The target is a Knr4/Smi1-like domain-containing protein from Gammaproteobacteria.

Target sequence: MENLLFTDYLPPVSDEEIAELESLIGSALPDEMISLYKKYNGGQPQPSFVHDEKSLYPINSFYSLAEIVDSYDDFDDDALPSDFKKHELLPFAYDPGSGMYSMSLRKSDFGKVYFYVLLEEAEIFGIWPSFKSFLDSIVDDPNP

Starting minibinder sequence: MTEEERKKKVLKRIFAKNFRYRFGLASPPSEEFLDRAVEILMEARHPGEGFDELDELWERIRSR

The two are predicted to dock like this:
């Protein structure tokens, strides 16, 4: 897929809204995330799957920026993969069930994207080295 | 509260929010739907398990 489009997105975010989120998390957001949200504030991606080397995962929707802010405090240590503490992940998208796409806020791997599922344990299933790499990996299901 | 009960509570909260946005609902789904949905999701062992059951549950609730 050469183009990523969204449906059901909210009005594009302002610079003020971006600055407020950056102040909340204590870090600058990746340029690709800012660019995305200034064009599509959340919504349902088209294409709607993302791949890694081994698997294909569905994306139901991206959070709007307001939903990202609301979700920043929703994940405590019990809801996170064991390597992450509260406020070390920024959730930004979800699948139709309990799968979450979140961006790392840790200095060691800031911007790395993790897909994890809230099973008996929060388990990591997919990893992308950056938000840009994640967006570039969004594809159609080859078997619709 | 046990670890399982805490995870169930977190999952219910997060799923309810995500489900409301997915379907454009003005308010959260019923507690009955959420409790049954969380039971389905807590039984999954792999990503994607339970999606068909969730769709069936939602269709049944909507048709009542």
């Amino acid at each position: 897929m050469e183009n990523l489009l969204f449906t059901d997105y909210l009005p594009p975010v302002s610079d003020e809204e971006i600055a407020e989120l950056e102040s909340l998390i204590g870090s600058a957001l990746p340029d690709e995330m800012i660019s995305l949200y200034k064009k599509y504030n959340g919504g349902q991606p088209q294409p709607s799957f993302v791949h890694d080397e081994k698997s294909l995962y569905p994306i139901n929707s991206f959070y709007s920026l307001a939903e990202i802010v609301d979700s920043y405090d929703d994940f405590d240590d019990d809801a996170l993969p064991s390597d992450f503490k509260k406020h070390e992940l920024l959730p930004f998208a979800y699948d139709p069930g309990s799968g979450m796409y979140s961006m790392s806020l840790r200095k060691s791997d800031f911007g790395k994207v993790y897909f994890y599922v809230l099973l008996e344990e929060a388990e990591i299933f997919g990893i992308w080295p950056s938000f840009k790499s994640f967006l570039d990996s969004i594809v159609d299901d080859p078997n619709p | 509260m046990t670890e399982e009960e805490r995870k169930k509570k977190v999952l219910k909260r997060i799923f309810a929010k995500n489900f409301r946005y997915r379907f454009g609902l003005a308010s959260p789904p019923s507690e009955e739907f959420l409790d049954r949905a969380v039971e389905i999701l807590m039984e999954a062992r792999h990503p994607g398990e339970g999606f068909d059951e969730l769709d069936e549950l939602w269709e049944r609730i909507r048709s009542r």

All structures and outcomes here are computed predictions, not laboratory measurements.

## Round 1: K17W

K17W yields a binder predicted to grip the target far less firmly than the starting design. In the binder's first helix, K17 forms a hydrogen bond to target S71 and a salt bridge with target D74. Tryptophan replaces that flexible, positive side chain with a bulky neutral one, which may explain why the variant has no reliable placement on the target.

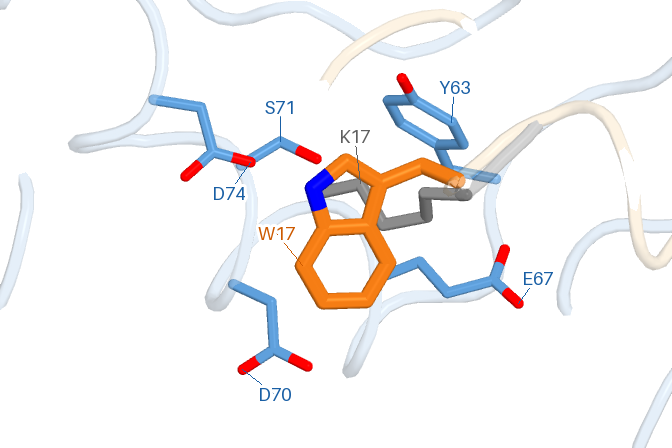
K17W laid onto the earlier design's pose near target S71 and D74, with the old side chain gray, the new one orange and target residues blue. Dashes in these pictures mark polar contacts in a single prediction; the text goes by what most predictions agree on, which may be fewer bonds.

## Round 2: K17Y

Set against the starting design, K17Y also comes out far worse in prediction, with no dependable binding mode. Tyrosine can donate a hydrogen bond but cannot replace the salt bridge to target D74. Both results suggest that this acidic patch prefers a slender cation to an aromatic ring.

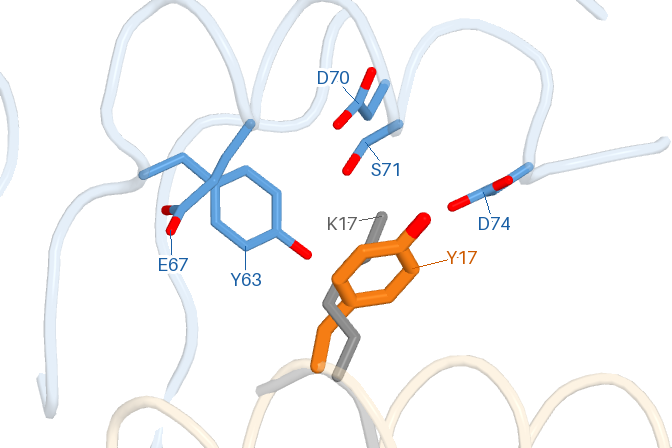
K17Y laid onto the earlier design's pose beside target D70, S71 and D74.

## Round 3: N18R

Predicted binding after N18R is reduced. Binder N18, in the first helix, rests against target Y63 and Y94 and hydrogen-bonds to Y63. With arginine the complex becomes uncertain, perhaps because a long, charged side chain fits poorly where a short amide meets the two rings.

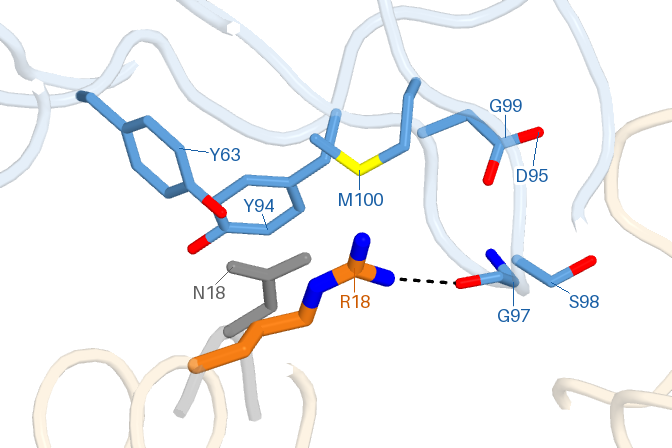
N18R with target Y63, Y94 and G97.

## Round 4: L11H+N18V

Modelling L11H+N18V suggests poorer binding, and no clear pose emerges. Histidine puts a more polar group where binder L11 touches the hydrophobic target L118, while valine cannot make N18's side-chain hydrogen bond to target Y63. Either first-helix substitution could be responsible.

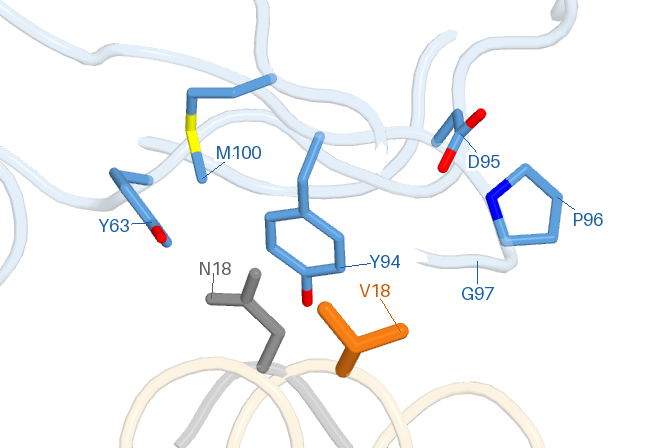
N18V with target Y63, Y94 and M100.

## Round 5: N18F

Binding under N18F is predicted to be impaired. Phenylalanine might seem a natural partner for target Y63 and Y94, yet the binder no longer docks convincingly. The ring is larger than asparagine and lacks its hydrogen-bonding groups, so both size and polarity may matter.

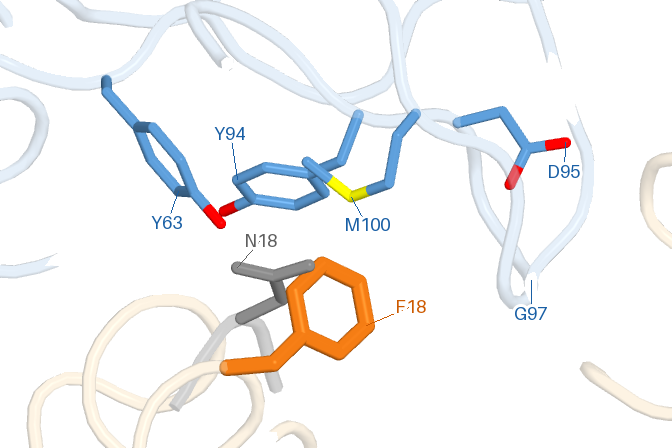
N18F beside target Y63 and Y94.

## Round 6: A16P

A16P gives a binder expected to hold the target less firmly, in an uncertain orientation. Binder A16 has no consistent target contact to lose. Proline, however, lacks the backbone NH that a helix needs, and it probably distorts the segment carrying K17 and N18.

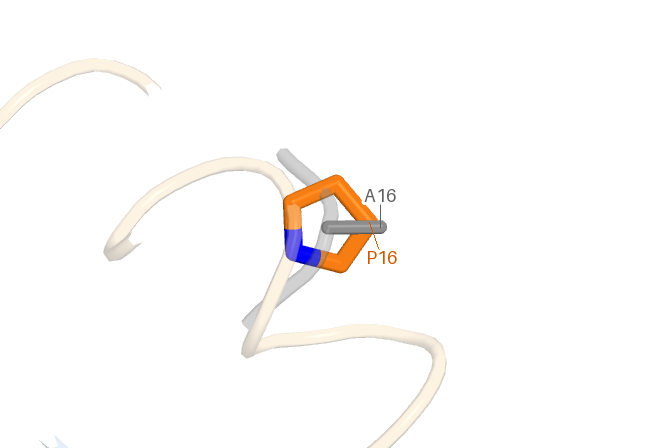
A16P laid onto the earlier design's pose, with no target residue close enough to be drawn.

## Round 7: V10R+R22P

Compared with the starting design, V10R+R22P is computed to be about equivalent and is not kept. Binder position 10 trades packing against target A79 for a salt bridge with target D78. At the far end of the same helix, P22 loses arginine's hydrogen bond to target N60 but lies against N60 and Y94.

Nearby, binder K7 swaps a hydrogen bond to target E120's backbone for a salt bridge, binder R6 and Y21 lose packing, and binder E3 approaches the like-charged target D78. These gains and losses may cancel.

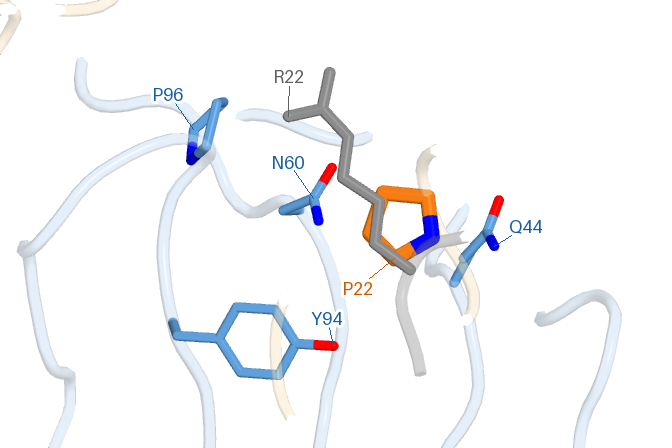
R22P with target N60, Y94 and P96.

## Round 8: F15E

After F15E, modelled binding is reduced and the binder's position is poorly defined. F15, in the first helix, lies against target G97, a loop glycine whose exposed backbone suits a flat ring. Glutamate removes that ring and brings negative charge toward an acidic target, and both changes plausibly hurt.

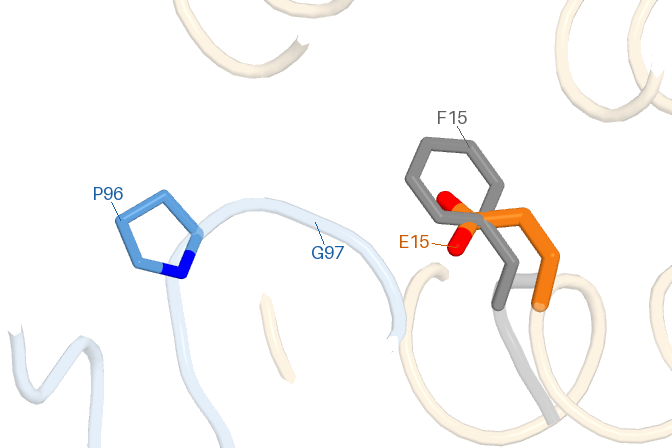
F15E beside target P96 and G97.

## Round 9: R13H+N18M

The prediction for R13H+N18M points to far poorer binding, without a trustworthy pose. Binder R13 hydrogen-bonds to the backbone of target D74, which histidine may be too short to reach. Methionine gives up N18's hydrogen bond to target Y63. The two effects cannot be separated here.

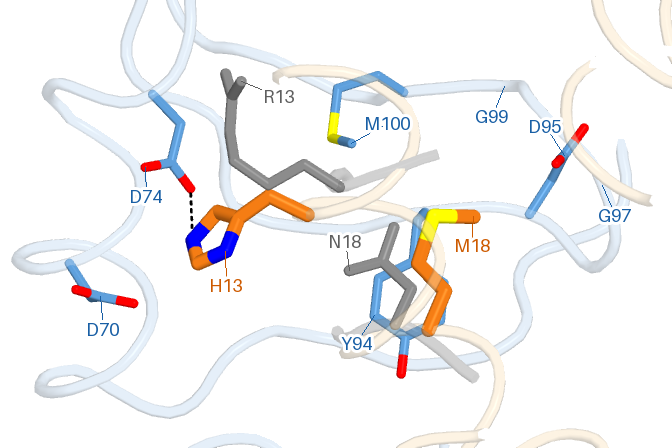
R13H+N18M with target D70, D74, Y94 and M100.

## Round 10: R6Q

Predicted binding under R6Q is preserved. Near the start of the first helix, R6 packs against target D78 and forms a salt bridge with it, whereas glutamine makes a hydrogen bond to that aspartate. A neutral polar contact appears sufficient, but it brings no gain and is not carried forward.

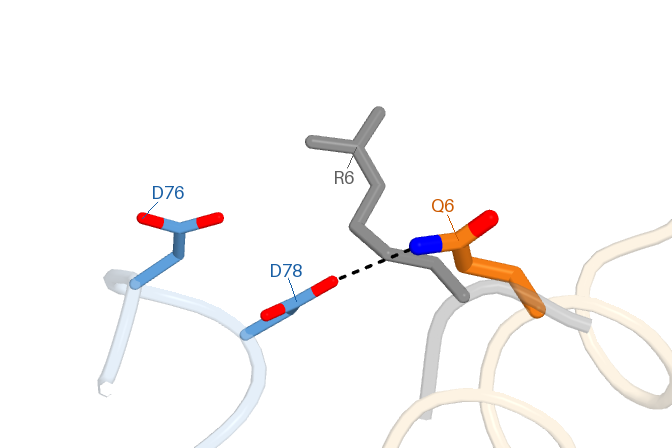
R6Q near target D76 and D78.

## Round 11: Y21D

Y21D produces a binder with a weaker predicted grip than the starting design, which remains the best design so far. Binder Y21, late in the first helix, leans on target E67. Aspartate removes the ring and adds a like charge, and in this sequence context no reliable complex is modelled, leaving the cause uncertain.

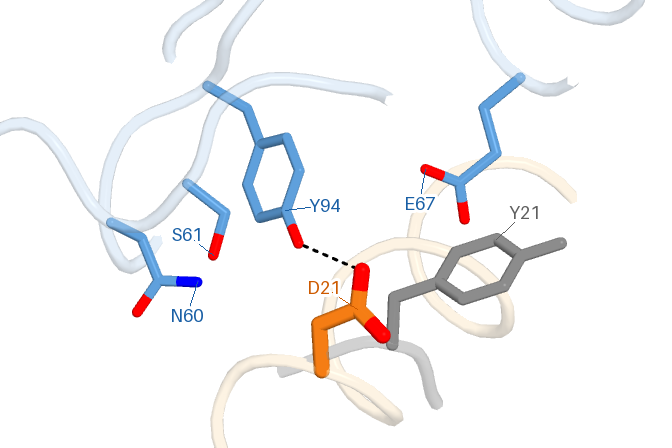
Y21D with target N60, E67 and Y94.

## Round 12: E4R+F51Y

Against the starting design, E4R+F51Y is predicted to bind better and becomes the best design so far. Binder E4 has no steady partner, but R4 forms a salt bridge with target E120. In the third helix, Y51 keeps phenylalanine's packing against target D95, P96 and G97 and adds a hydrogen bond to D95.

Binder I14, L41 and M42 also gain packing against target L118, S98 and E120, respectively, while binder K17 loses its bond to target S71. Both substitutions suit acidic partners, and neither can take the credit alone.

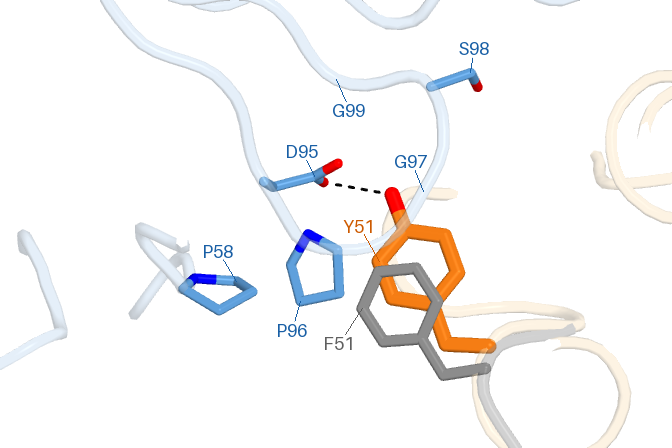
F51Y with target D95, P96 and G97.

## Round 13: H46F

Computed binding after H46F is reduced relative to the new best design so far. In this binder loop, histidine and phenylalanine alike only graze target F125, so the more hydrophobic ring gains no real packing. Binder M42 loses its contact with target E120, which may contribute, but the local contacts do not explain the decline.

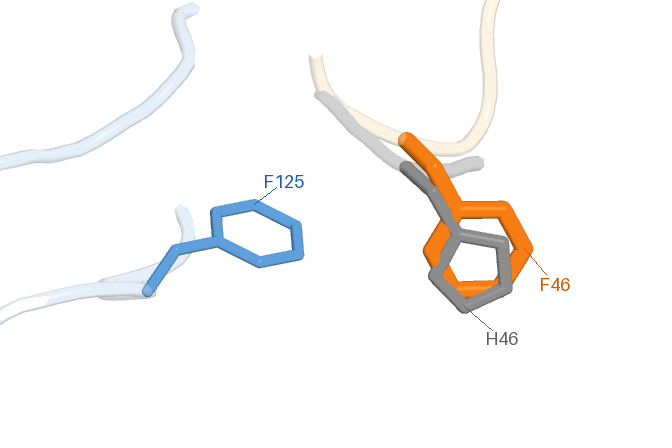
H46F near target F125.

## Round 14: I14S

Modelling I14S suggests much poorer binding, with no settled arrangement of the two proteins. Binder I14, midway along the first helix, sits against target F75 and L118. Serine is small and polar, and probably leaves this hydrophobic patch uncovered.

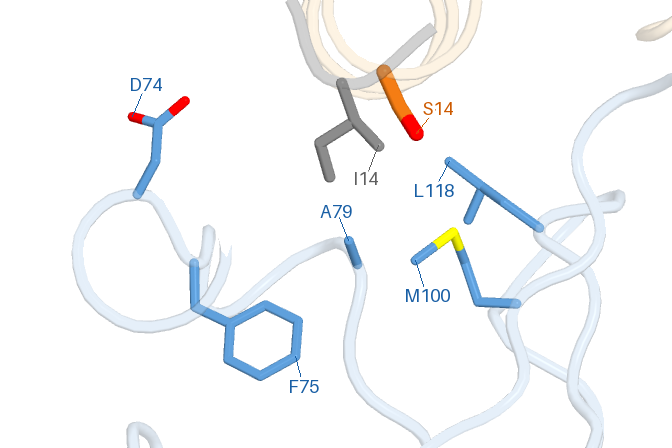
I14S with target F75, M100 and L118.

## Round 15: L11R

Binding under L11R is predicted to be greatly improved, and the substitution joins E4R+F51Y in the best design so far. Arginine retains leucine's packing against target L118 and adds hydrogen bonds to the backbone of target D78 and L119. Its hydrocarbon stem apparently does leucine's job while its tip reaches carbonyl oxygens.

Binder K7 gains a salt bridge with target E121, and binder F15 shifts from target G97 to S98 and L118. Binder R6 and V10 give up packing against target D78 and A79.

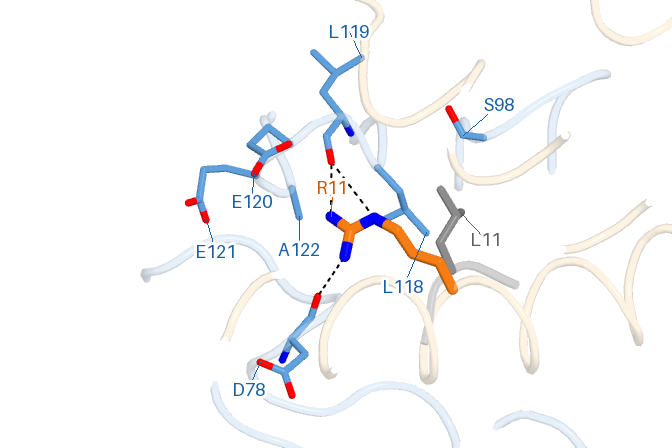
L11R with target D78, L118, L119 and E120.

## Round 16: F15T+R22W

F15T+R22W yields a binder expected to grip far less firmly than the best design so far, and its placement is unresolved. Threonine likely cannot cover target S98 and L118 as F15 does. Tryptophan replaces an arginine that hydrogen-bonds to target N60 and the backbone of P96 and rests against N60 and Y94. Either loss could account for the drop.

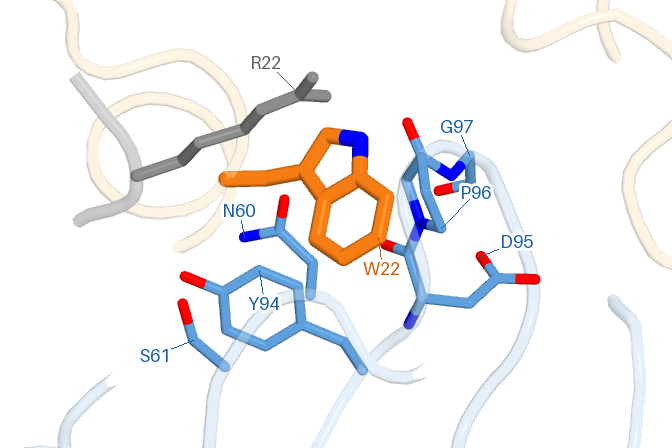
R22W laid onto the earlier design's pose near target N60, Y94 and P96.

## Round 17: N18R+Y21D

Relative to the best design so far, N18R+Y21D is computed to be far worse. Binder R18 still touches target Y94 and bonds to the backbone of G97, but loses asparagine's contacts with target Y63. Binder D21 gives up tyrosine's packing against target Y63 and E67 and its hydrogen bonds to D70 and S71, leaving a negative charge near E67.

Binder R13 also loses packing against target D74, and binder R22 lets go of target N60. This round alone cannot apportion the damage.

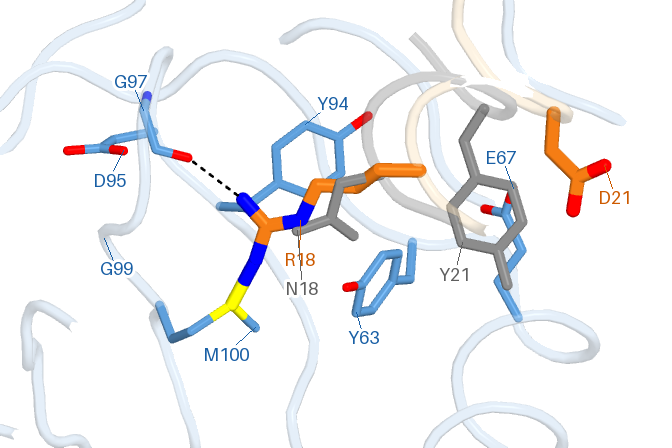
N18R+Y21D with target Y63, E67, Y94 and G97.

## Round 18: R11I

Predicted binding after R11I is sharply reduced, so R11 stays. Isoleucine still meets target L118 but cannot hydrogen-bond to the backbone of target D78 and L119. Binder K7 loses its salt bridge with target E121, and binder V10 and F15 return to target A79 and G97. This reverses much of round 15, supporting the inference that arginine's polar tip provides the advantage.

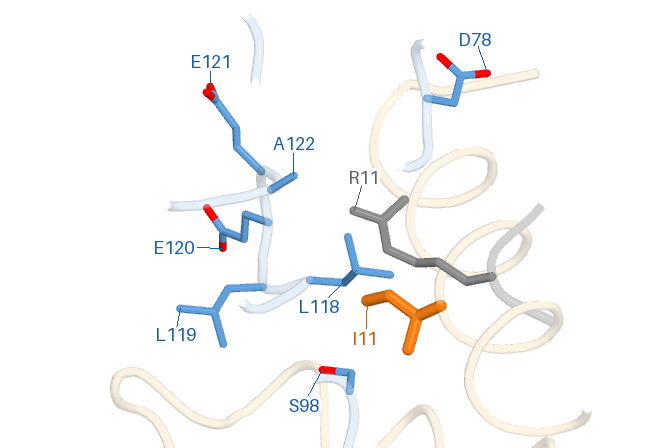
R11I with target D78, L118 and L119.

## Round 19: Y21D

Modelling Y21D on the best design so far suggests better binding, and it is kept. Binder F19 gains packing against target G97. However, tyrosine's contacts disappear, D21 sits near the like-charged target E67, and binder K17, R20 and R22 lose, respectively, packing against target D74, a salt bridge with D70 and a hydrogen bond to N60. These contacts do not readily explain the gain.

The same substitution is unfavorable in round 11, without E4R, L11R and F51Y, so its effect appears to depend on context. The result also implicates N18R in round 17, whose variant differs from this one only at that position.

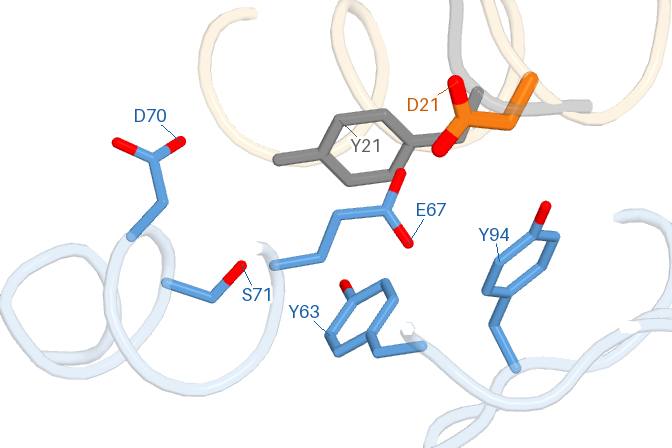
Y21D with target Y63, E67, D70 and S71.

## What the predictions favor

The best design overall carries E4R+L11R+Y21D+F51Y. It has a confidently modelled interface and is predicted to bind far better than the start.

Final sequence: MTERERKKKVRKRIFAKNFRDRFGLASPPSEEFLDRAVEILMEARHPGEGYDELDELWERIRSR

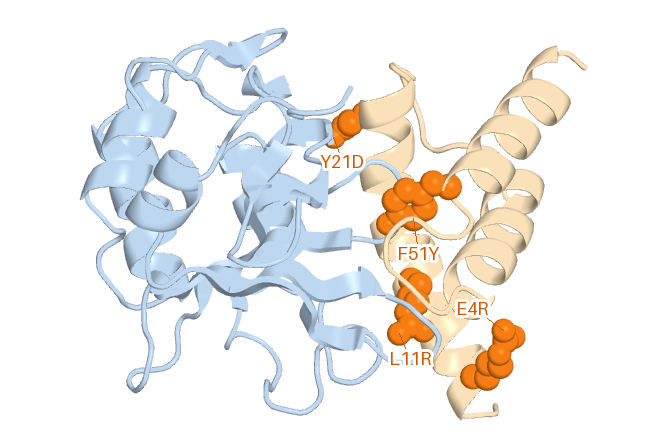
The whole final complex, with the target pale blue, the binder pale orange and the side chains that differ from the start as orange spheres.

The predictions favor a first helix that offers positive side chains to this acidic target. The clearest preference is arginine at binder position 11, which combines packing against target L118 with hydrogen bonds to the nearby backbone, at L119 and E120 in the final design. Lysine suits position 17, facing target D70 and D74. Binder R4, K7 and R13 add salt bridges, while position 6 tolerates neutral glutamine.

Among these charges, the favored binder keeps hydrophobic I14 against target F75, aromatic F15 against target S98 and L118, and the small amide of N18 against target Y63 and Y94. From the third helix, Y51 supplies packing and hydrogen bonds to the target loop around D95, although its benefit is seen only together with R4.

The predictions argue against aromatic rings at binder position 17, serine at 14, glutamate at 15, proline at 16, bulky replacements at 18 and phenylalanine at 46. Aspartate at 21 is favored only in the design that already holds the other three substitutions, so it should be judged with the rest of the interface in place.